The target is a DUF4440 domain-containing protein from Spirosoma.

Target sequence: MKTDVILDQDEVAIQQIFSQLATAWNTGDAVAFGQCLTKDCDYVTFTGQHIKGRQENQQIHHDLFNSWALKGSILHAGSEPPTIAFLSDAIALIHSTGTIQLRFQKKPPIDRLSIQTTVLIKTGDGWKVRAFHNCRVQKPGLFQRLLMAFKSK

Starting nanobody, numbered sequentially: QVQLVESGGGSVQAGGSLRLSCAASGTNGSIYTAGWFRQAPGKEREGVAALVVLWGTAYYADSVKGRFTVSLDNAKNTVYLQMNSLKPEDTALYYCAADLKKDTGGTKSSVTGYWGQGTQVTVSA

Predicted complex (target, then binder):
Amino acid sequence: MKTDVILDQDEVAIQQIFSQLATAWNTGDAVAFGQCLTKDCDYVTFTGQHIKGRQENQQIHHDLFNSWALKGSILHAGSEPPTIAFLSDAIALIHSTGTIQLRFQKKPPIDRLSIQTTVLIKTGDGWKVRAFHNCRVQKPGLFQRLLMAFKSK
Amino acid sequence: QVQLVESGGGSVQAGGSLRLSCAASGTNGSIYTAGWFRQAPGKEREGVAALVVLWGTAYYADSVKGRFTVSLDNAKNTVYLQMNSLKPEDTALYYCAADLKKDTGGTKSSVTGYWGQGTQVTVSA
């Protein structure tokens, strides 16, 4: 039997940040979500919107969590664990996947999977998200490829 | 003041198509999220489709996935539900819901939810 991997304290703390983000989402707590971020965090949505700083991020997530579409939604982590690369003692680069299940859906929508590149920095208050870049994992089907070819003229 | 006005309901044979429209009027806000719910006689109201504009992402109930498409026309502030391959089980009163986001001239914005009166869809065998 292979021995279990022993995670160091920084890896455990980083995994806890992602757990805190998920909990904040799943309870609709925009303030808790924002506390995982640095004050000057750069946050890019999968539509390319650049949200600058904790305060703007909290307002946007407050609005999302209170919308009829996202109220009661569940953030699901992907089946693979996040990959963590330490760029220094105080800077980590993470890749992770996830999807959002709306309350009227019976199961997590795997066709809405996203992948994130996240930069965390170690501050006096612990690890915080300094940069977040989201991307929709999507493979165009044959039908969609025909539509894109049609638009290309 | 703010109204969501549904249209496009009616009667159709199984296998047919209908396109529902939901126009937001009486507001300077833009659609932030939008969706469609339905209720058949004697059944609970159920979610059908949702569009999250910030994410450019549509979500569907499993029962309609692949047959229904939700979309937005920003210029008309109008949400559509294209319903293809309709089944008798799709017979219901269809409601539009939308959250509208107003720019209040600063960093603060407000999001307010609205609900339409419904449009009947009847699919005969």
């Amino acid at each position: 039997m292979k021995t279990d991997v022993i995670l160091d304290q920084d890896e455990v703390a980083i995994q806890q940040i992602f757990s805190q983000l998920a909990t904040a989402w799943n309870t609709g707590d925009a303030v808790a979500f924002g506390q995982c971020l640095t004050k000057d965090c750069d946050y890019v949505t999968f539509t390319g919107q650049h949200i600058k700083g904790r305060q703007e991020n909290q307002q946007i997530h407050h609005d999302l969590f209170n919308s009829w579409a996202l109220k009661g939604s569940i953030l699901h982590a992907g089946s693979e664990p996040p990959t963590i690369a330490f760029l220094s003692d105080a800077i980590a680069l993470i890749h992770s996947t996830g999807t959002i299940q709306l309350r009227f859906q019976k199961k997590p929508p795997i066709d809405r999977l996203s992948i994130q590149t996240t930069v965390l920095i170690k501050t006096g208050d612990g690890w915080k998200v300094r940069a977040f870049h989201n991307c929709r994992v999507q493979k165009p089907g044959l039908f969609q490829r025909l539509l894109m070819a049609f638009k290309s003229k | 003041q703010v109204q969501l006005v549904e249209s496009g309901g009616g009667s159709v044979q199984a296998g047919g198509s209908l396109r529902l429209s939901c126009a937001a009027s009486g507001t300077n806000g833009s659609i932030y999220t939008a969706g469609w719910f339905r209720q058949a006689p004697g059944k609970e109201r159920e979610g059908v489709a949702a569009l999250v504009v910030l994410w450019g992402t549509a979500y569907y109930a499993d029962s309609v996935k692949g047959r229904f498409t939700v979309s937005l026309d920003n210029a008309k502030n109008t949400v559509y539900l294209q319903m293809n391959s309709l089944k008798p089980e799709d017979t219901a009163l269809y409601y539009c819901a939308a959250d509208l986001k107003k720019d209040t001239g600063g960093t603060k914005s407000s999001v307010t939810g609205y609900w339409g009166q419904g449009t009947q869809v009847t699919v005969s065998a």

All structures here are computed, so every effect on binding is a prediction rather than a measurement.

## Design 1

Problem: What does A50T do in the binder's CDR2?

Solution: It is predicted to diminish binding sharply. A50 sits against target W68 and F104, and with threonine no reliable complex emerges. A branched side chain may not fit there.

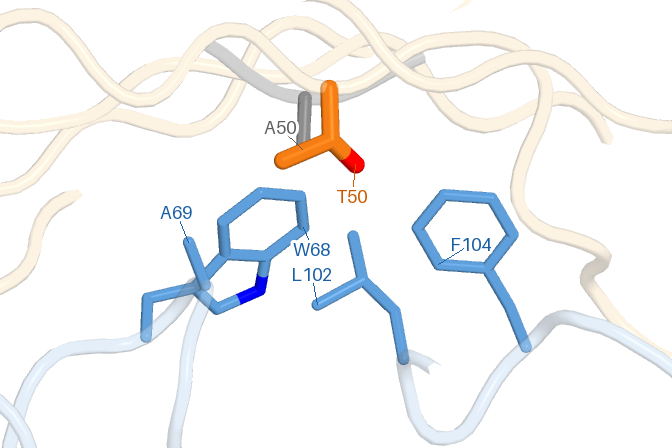
A50T beside target W68 and F104, with the old side chain gray, the new one orange and the target blue. These views use one predicted model apiece and draw its polar contacts as dashes; the text goes by what most predictions agree on, which may be fewer bonds.

## Design 2

Problem: How does Y32W/W55M/D99S/V111N fare?

Solution: It is expected to hurt greatly. Binder W55 had nestled among target W25, F46, L64, L70 and I100, a hydrophobic patch methionine might fill poorly. The other edited residues touched the target between D63 and W68. The pose becomes uncertain, and no single edit can be blamed.

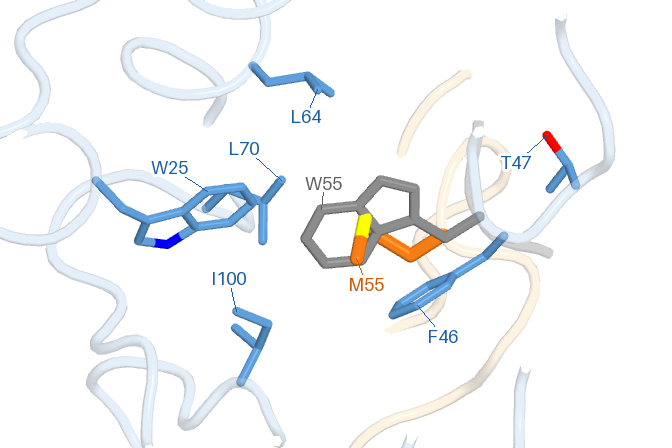
W55M among target W25, F46, L64 and L70.

## Design 3

Problem: Does Y59F in CDR2 matter?

Solution: Predicted binding is about unchanged, so the edit is not kept. The ring still meets target L102 and Q105 but leaves P109 and R112, and binder T57 loses its hydrogen bond to target R136. The hydroxyl seems dispensable.

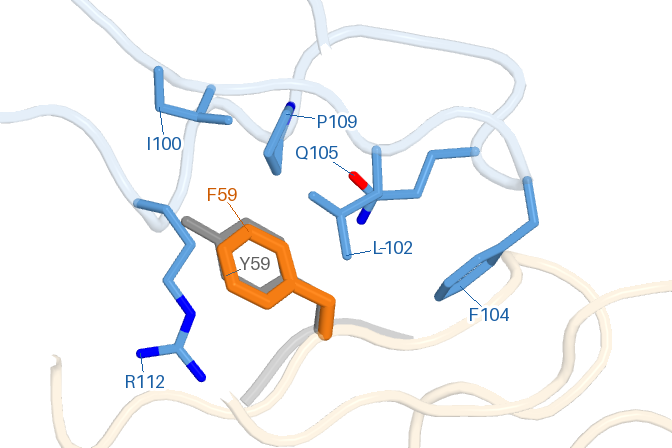
Y59F near target L102, Q105, P109 and R112.

## Design 4

Problem: What follows from A50L?

Solution: A steep drop in binding is predicted, with no dependable pose. Since polar threonine and nonpolar leucine both fare badly, space beside target W68 and F104 is the likely limit.

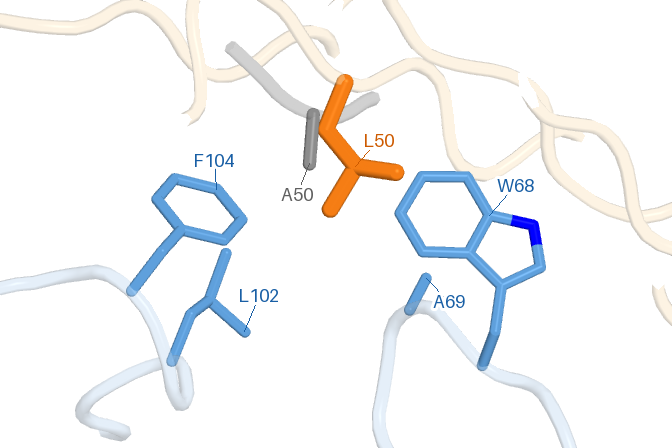
A50L beside target W68 and F104.

## Design 5

Problem: How does T57Q affect CDR2?

Solution: It is predicted to boost binding and becomes the current lead. Threonine touched target R112 and hydrogen-bonded to R136. Glutamine gives up that bond but lies against both arginines and F46, so its longer reach probably pays.

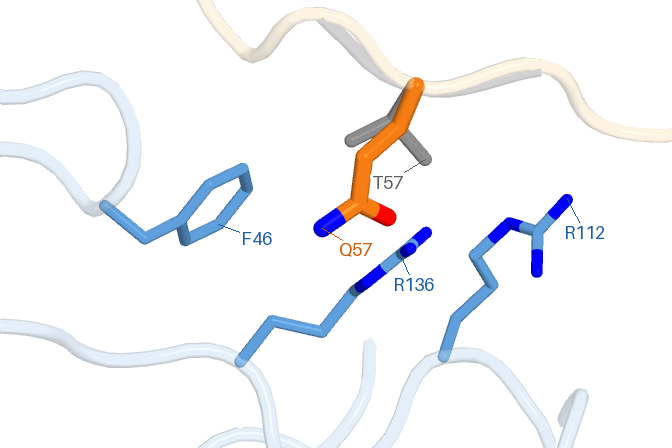
T57Q with target F46, R112 and R136.

## Design 6

Problem: What does D99S/G105P do in CDR3?

Solution: The pair is expected to hurt badly, and the pose is unresolved. Binder D99 hydrogen-bonded to the target's W68 backbone, which serine may not reach. Binder G105 had no stable contact, but proline could distort the loop.

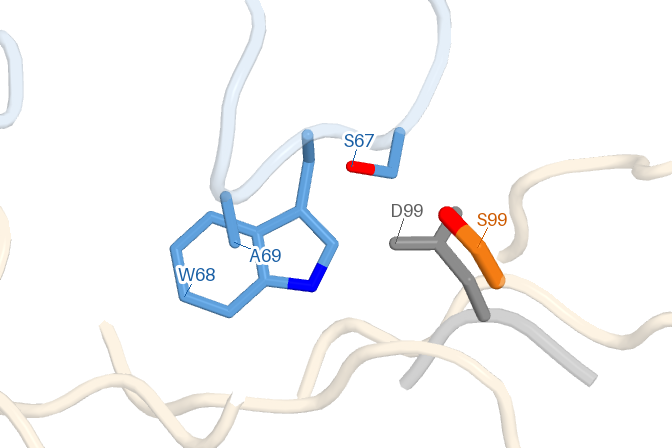
D99S near target S67, W68 and A69.

## Design 7

Problem: What comes of Y32G/Y59H?

Solution: Binding is predicted to diminish greatly, with no trustworthy complex. Glycine removes the CDR1 ring that lay on target D63, L64 and S67 and hydrogen-bonded to I60's backbone. Histidine offers target L102 a smaller, more polar ring. Either could be responsible.

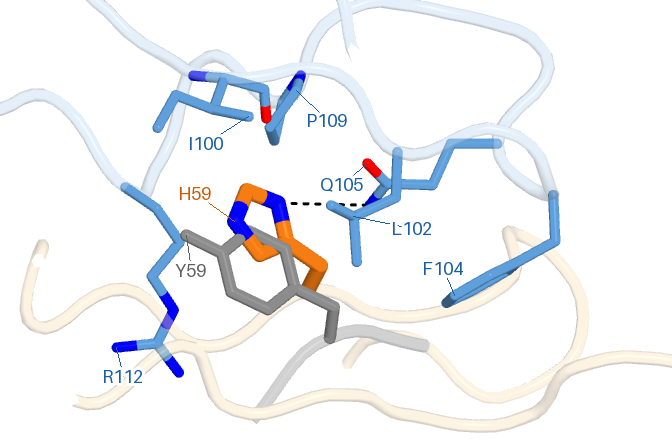
Y59H near target L102, Q105, P109 and R112.

## Design 8

Problem: How does Y32W/S110G compare with the current lead?

Solution: It is expected to help and is carried forward. Tryptophan trades the I60 hydrogen bond and S67 contact for packing along target I60, D63 and L64. CDR3 position 110, previously without steady contact, grazes target Q59 and D63. Binder L54 and A61 also reach target Q49 and F104, respectively. The credit cannot be divided.

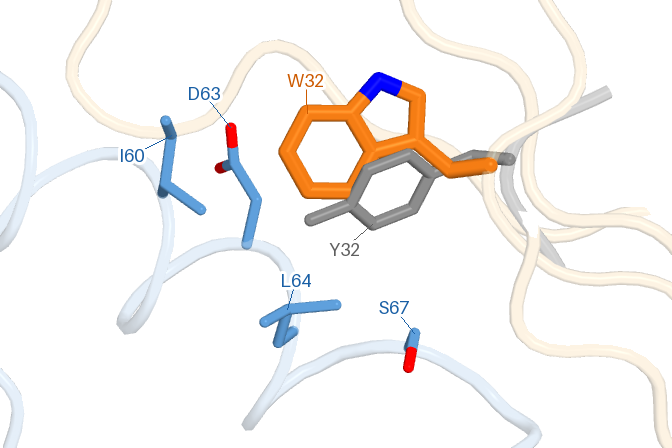
Y32W along target I60, D63, L64 and S67.

## Design 9

Problem: What is the effect of T33L/G56R?

Solution: Together they are predicted to diminish binding severely. Binder T33 rested on target A69, and G56 skimmed target T47. Added bulk or charge may be at fault, but the model is too uncertain to say.

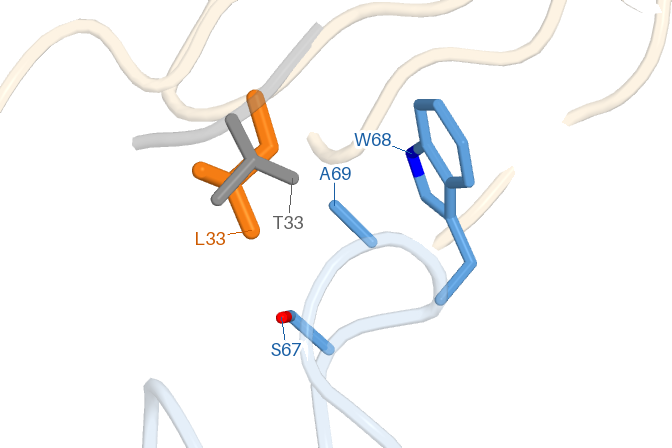
T33L beside target S67, W68 and A69.

## Design 10

Problem: What does D99T do alone?

Solution: It is expected to hurt substantially, leaving no reliable pose. Aspartate lay against target S67 and W68 and bonded to the latter's backbone. In this setting, threonine apparently cannot replace it.

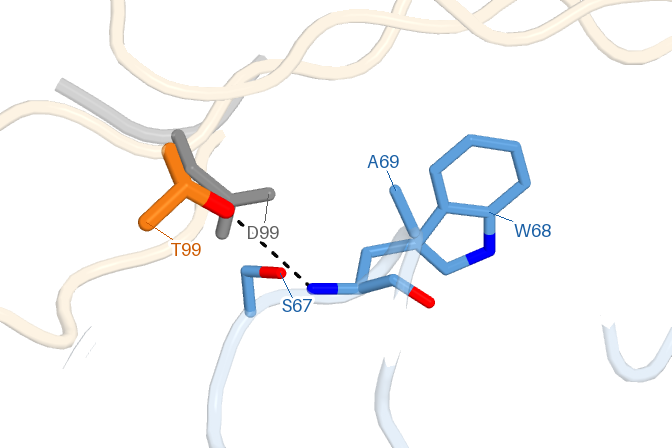
D99T beside target S67 and W68.

## Design 11

Problem: How does W32F fare in CDR1?

Solution: A boost in binding is predicted, making this the current lead. Phenylalanine leaves target I60 but keeps D63 and L64, while binder T33 gains target S67. The smaller ring may let the loop settle closer.

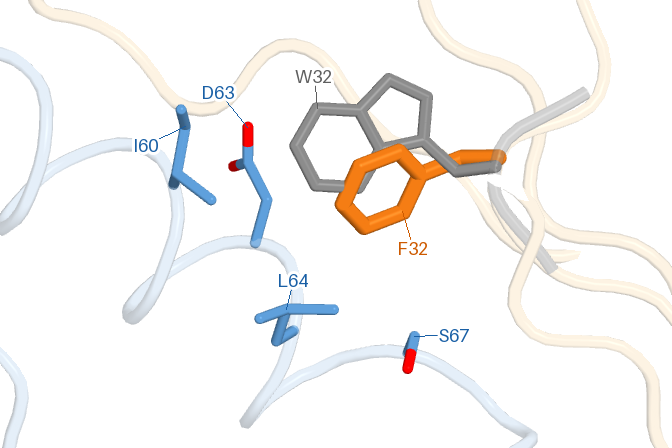
W32F along target I60, D63 and L64.

## Design 12

Problem: What happens with Q57E/D99T?

Solution: The combination is expected to hurt greatly. Glutamate keeps target F46 and adds salt bridges to R112 and R136, and binder Y59 gains target I100. However, position 99 loses its packing and hydrogen bond with target W68. D99T was costly alone, so it may explain the result.

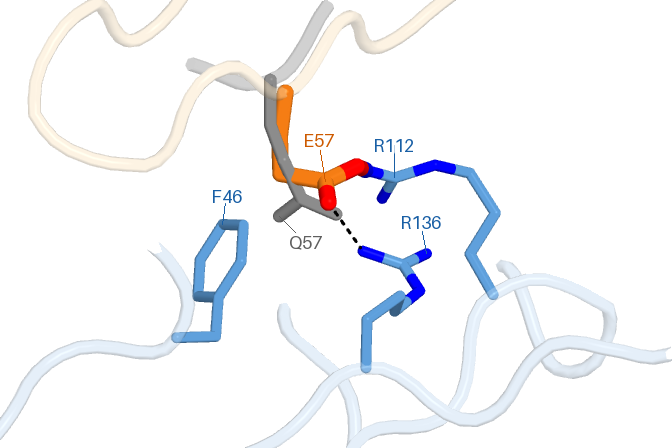
Q57E with target F46, R112 and R136.

## Design 13

Problem: Does G113N in CDR3 make a difference?

Solution: Binding is predicted to stay about level, and the current lead stands. Glycine had no steady contact, and asparagine only brushes target W68.

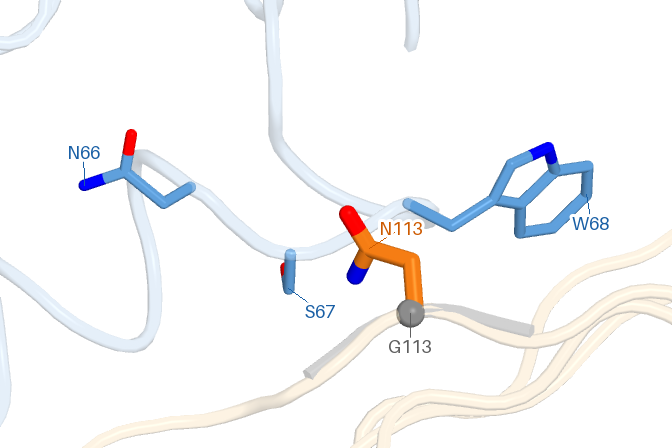
G113N near target N66, S67 and W68.

## Design 14

Problem: What does Y59F/V111R do?

Solution: It is predicted to diminish binding. Phenylalanine exchanges target P109 and R112 for I100. Arginine abandons valine's packing on target D63 and merely grazes N66 and S67, while binder L54 slips off target L64. Y59F was neutral earlier, so V111R is the likelier cause.

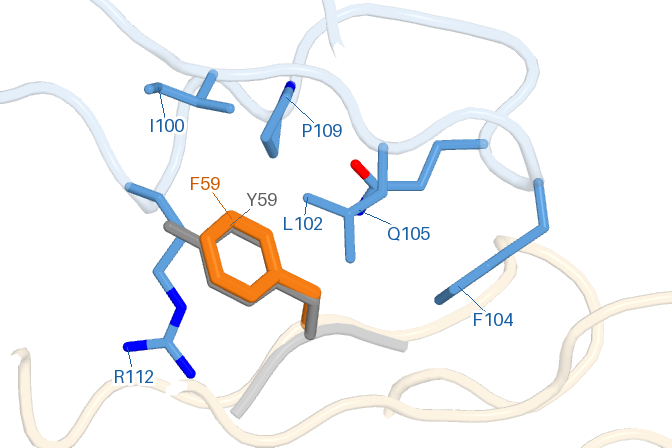
Y59F near target I100, L102, P109 and R112.

## Design 15

Problem: How does G56P/A58G/D99G/G106T fare?

Solution: These edits are expected to hurt severely, and no credible pose results. D99G removes the side chain that engaged target W68. G56P and A58G could reshape CDR2, where binder A58's backbone bonded to target R112. Binder G106 had no lasting contact. Their effects cannot be separated.

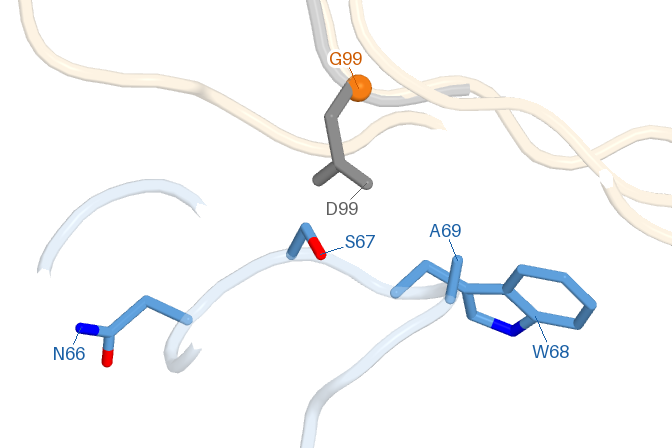
D99G, laid onto the earlier design's pose, near target S67 and W68.

## Design 16

Problem: What comes of G56L/D99T/D103R/G113N?

Solution: The set is predicted to boost binding and becomes the current lead. Binder L56 rests on target T47, which glycine only skimmed. Binder T99 holds the hydrogen bond to target W68's backbone, while N113 packs against W68 and bonds to the N66 and W68 backbones. Binder T33 gains a bond to target A69's backbone, and position 103 still has no steady contact. Alone, D99T was harmful and G113N neutral, so these edits seem to depend on their context.

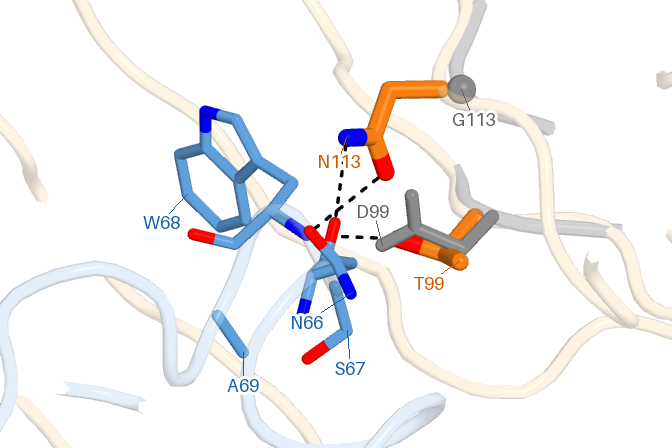
D99T and G113N along target N66, S67, W68 and A69.

## Design 17

Problem: What is the effect of Q57E/N113M?

Solution: It is expected to hurt considerably. Glutamate again forms salt bridges with target R112 and R136. Methionine still touches target W68 but cannot make asparagine's hydrogen bonds, and binder T33 loses its bond to target A69. Those losses may outweigh the charge pairing, though neither edit is isolated.

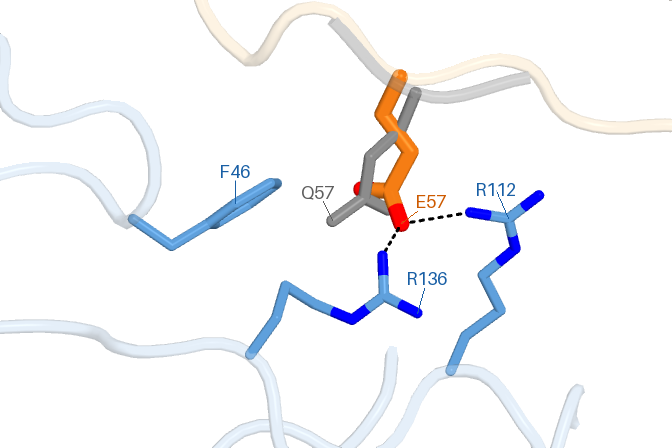
Q57E facing target F46, R112 and R136.

## Design 18

Problem: What does T99V do?

Solution: Predicted binding diminishes sharply. Valine has threonine's shape and touches target S67 and W68, but lacks the hydroxyl that bonded to W68's backbone. Binder F32 and T33 also leave target S67, and T33's bond to A69 disappears. The hydroxyl probably helps organize this region.

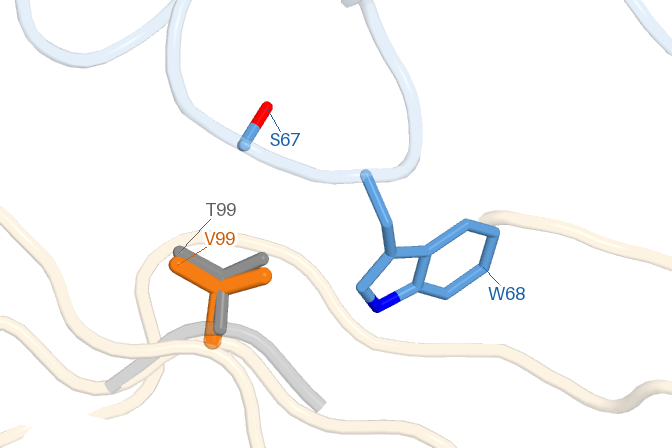
T99V beside target S67 and W68.

## What the predictions favor

Design 16 is the best overall, predicted to bind far better than the start. It carries Y32F/G56L/T57Q/D99T/D103R/S110G/G113N.

Final sequence: QVQLVESGGGSVQAGGSLRLSCAASGTNGSIFTAGWFRQAPGKEREGVAALVVLWLQAYYADSVKGRFTVSLDNAKNTVYLQMNSLKPEDTALYYCAATLKKRTGGTKSGVTNYWGQGTQVTVSA

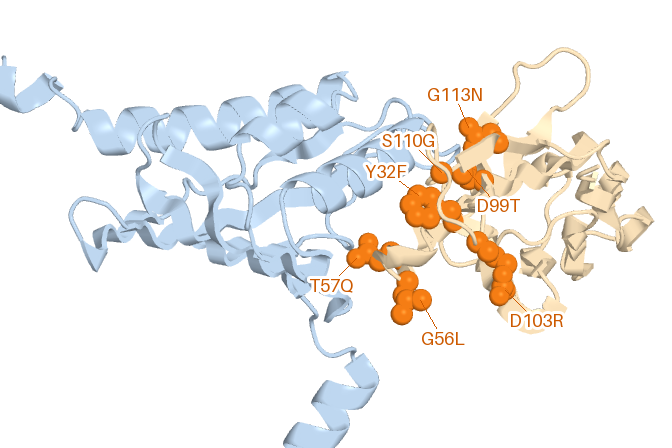
The final complex, with the target pale blue, the binder pale orange and side chains that differ from the start as orange spheres.

The predictions favor surrounding target W68 with binder F37, A97, W115 and a small residue at 50. They also favor polar side chains that bond to this target loop's backbone: binder T33, and T99 together with N113. Without the accompanying edits, aspartate is preferred at 99.

Along the target's D63–L64 helix, the favored binder has phenylalanine at 32, valine at 111 and K101 paired with D63. In CDR2, W55 fills the hydrophobic patch, L56 covers target T47, Q57 reaches target F46 and R112, and an aromatic ring at 59 meets target L102.

The models argue against enlarging binder position 50 or removing hydrogen-bonding groups at 99 and, probably, 113. New salt bridges from position 57 do not make up for losing the bonds to the target's W68 loop.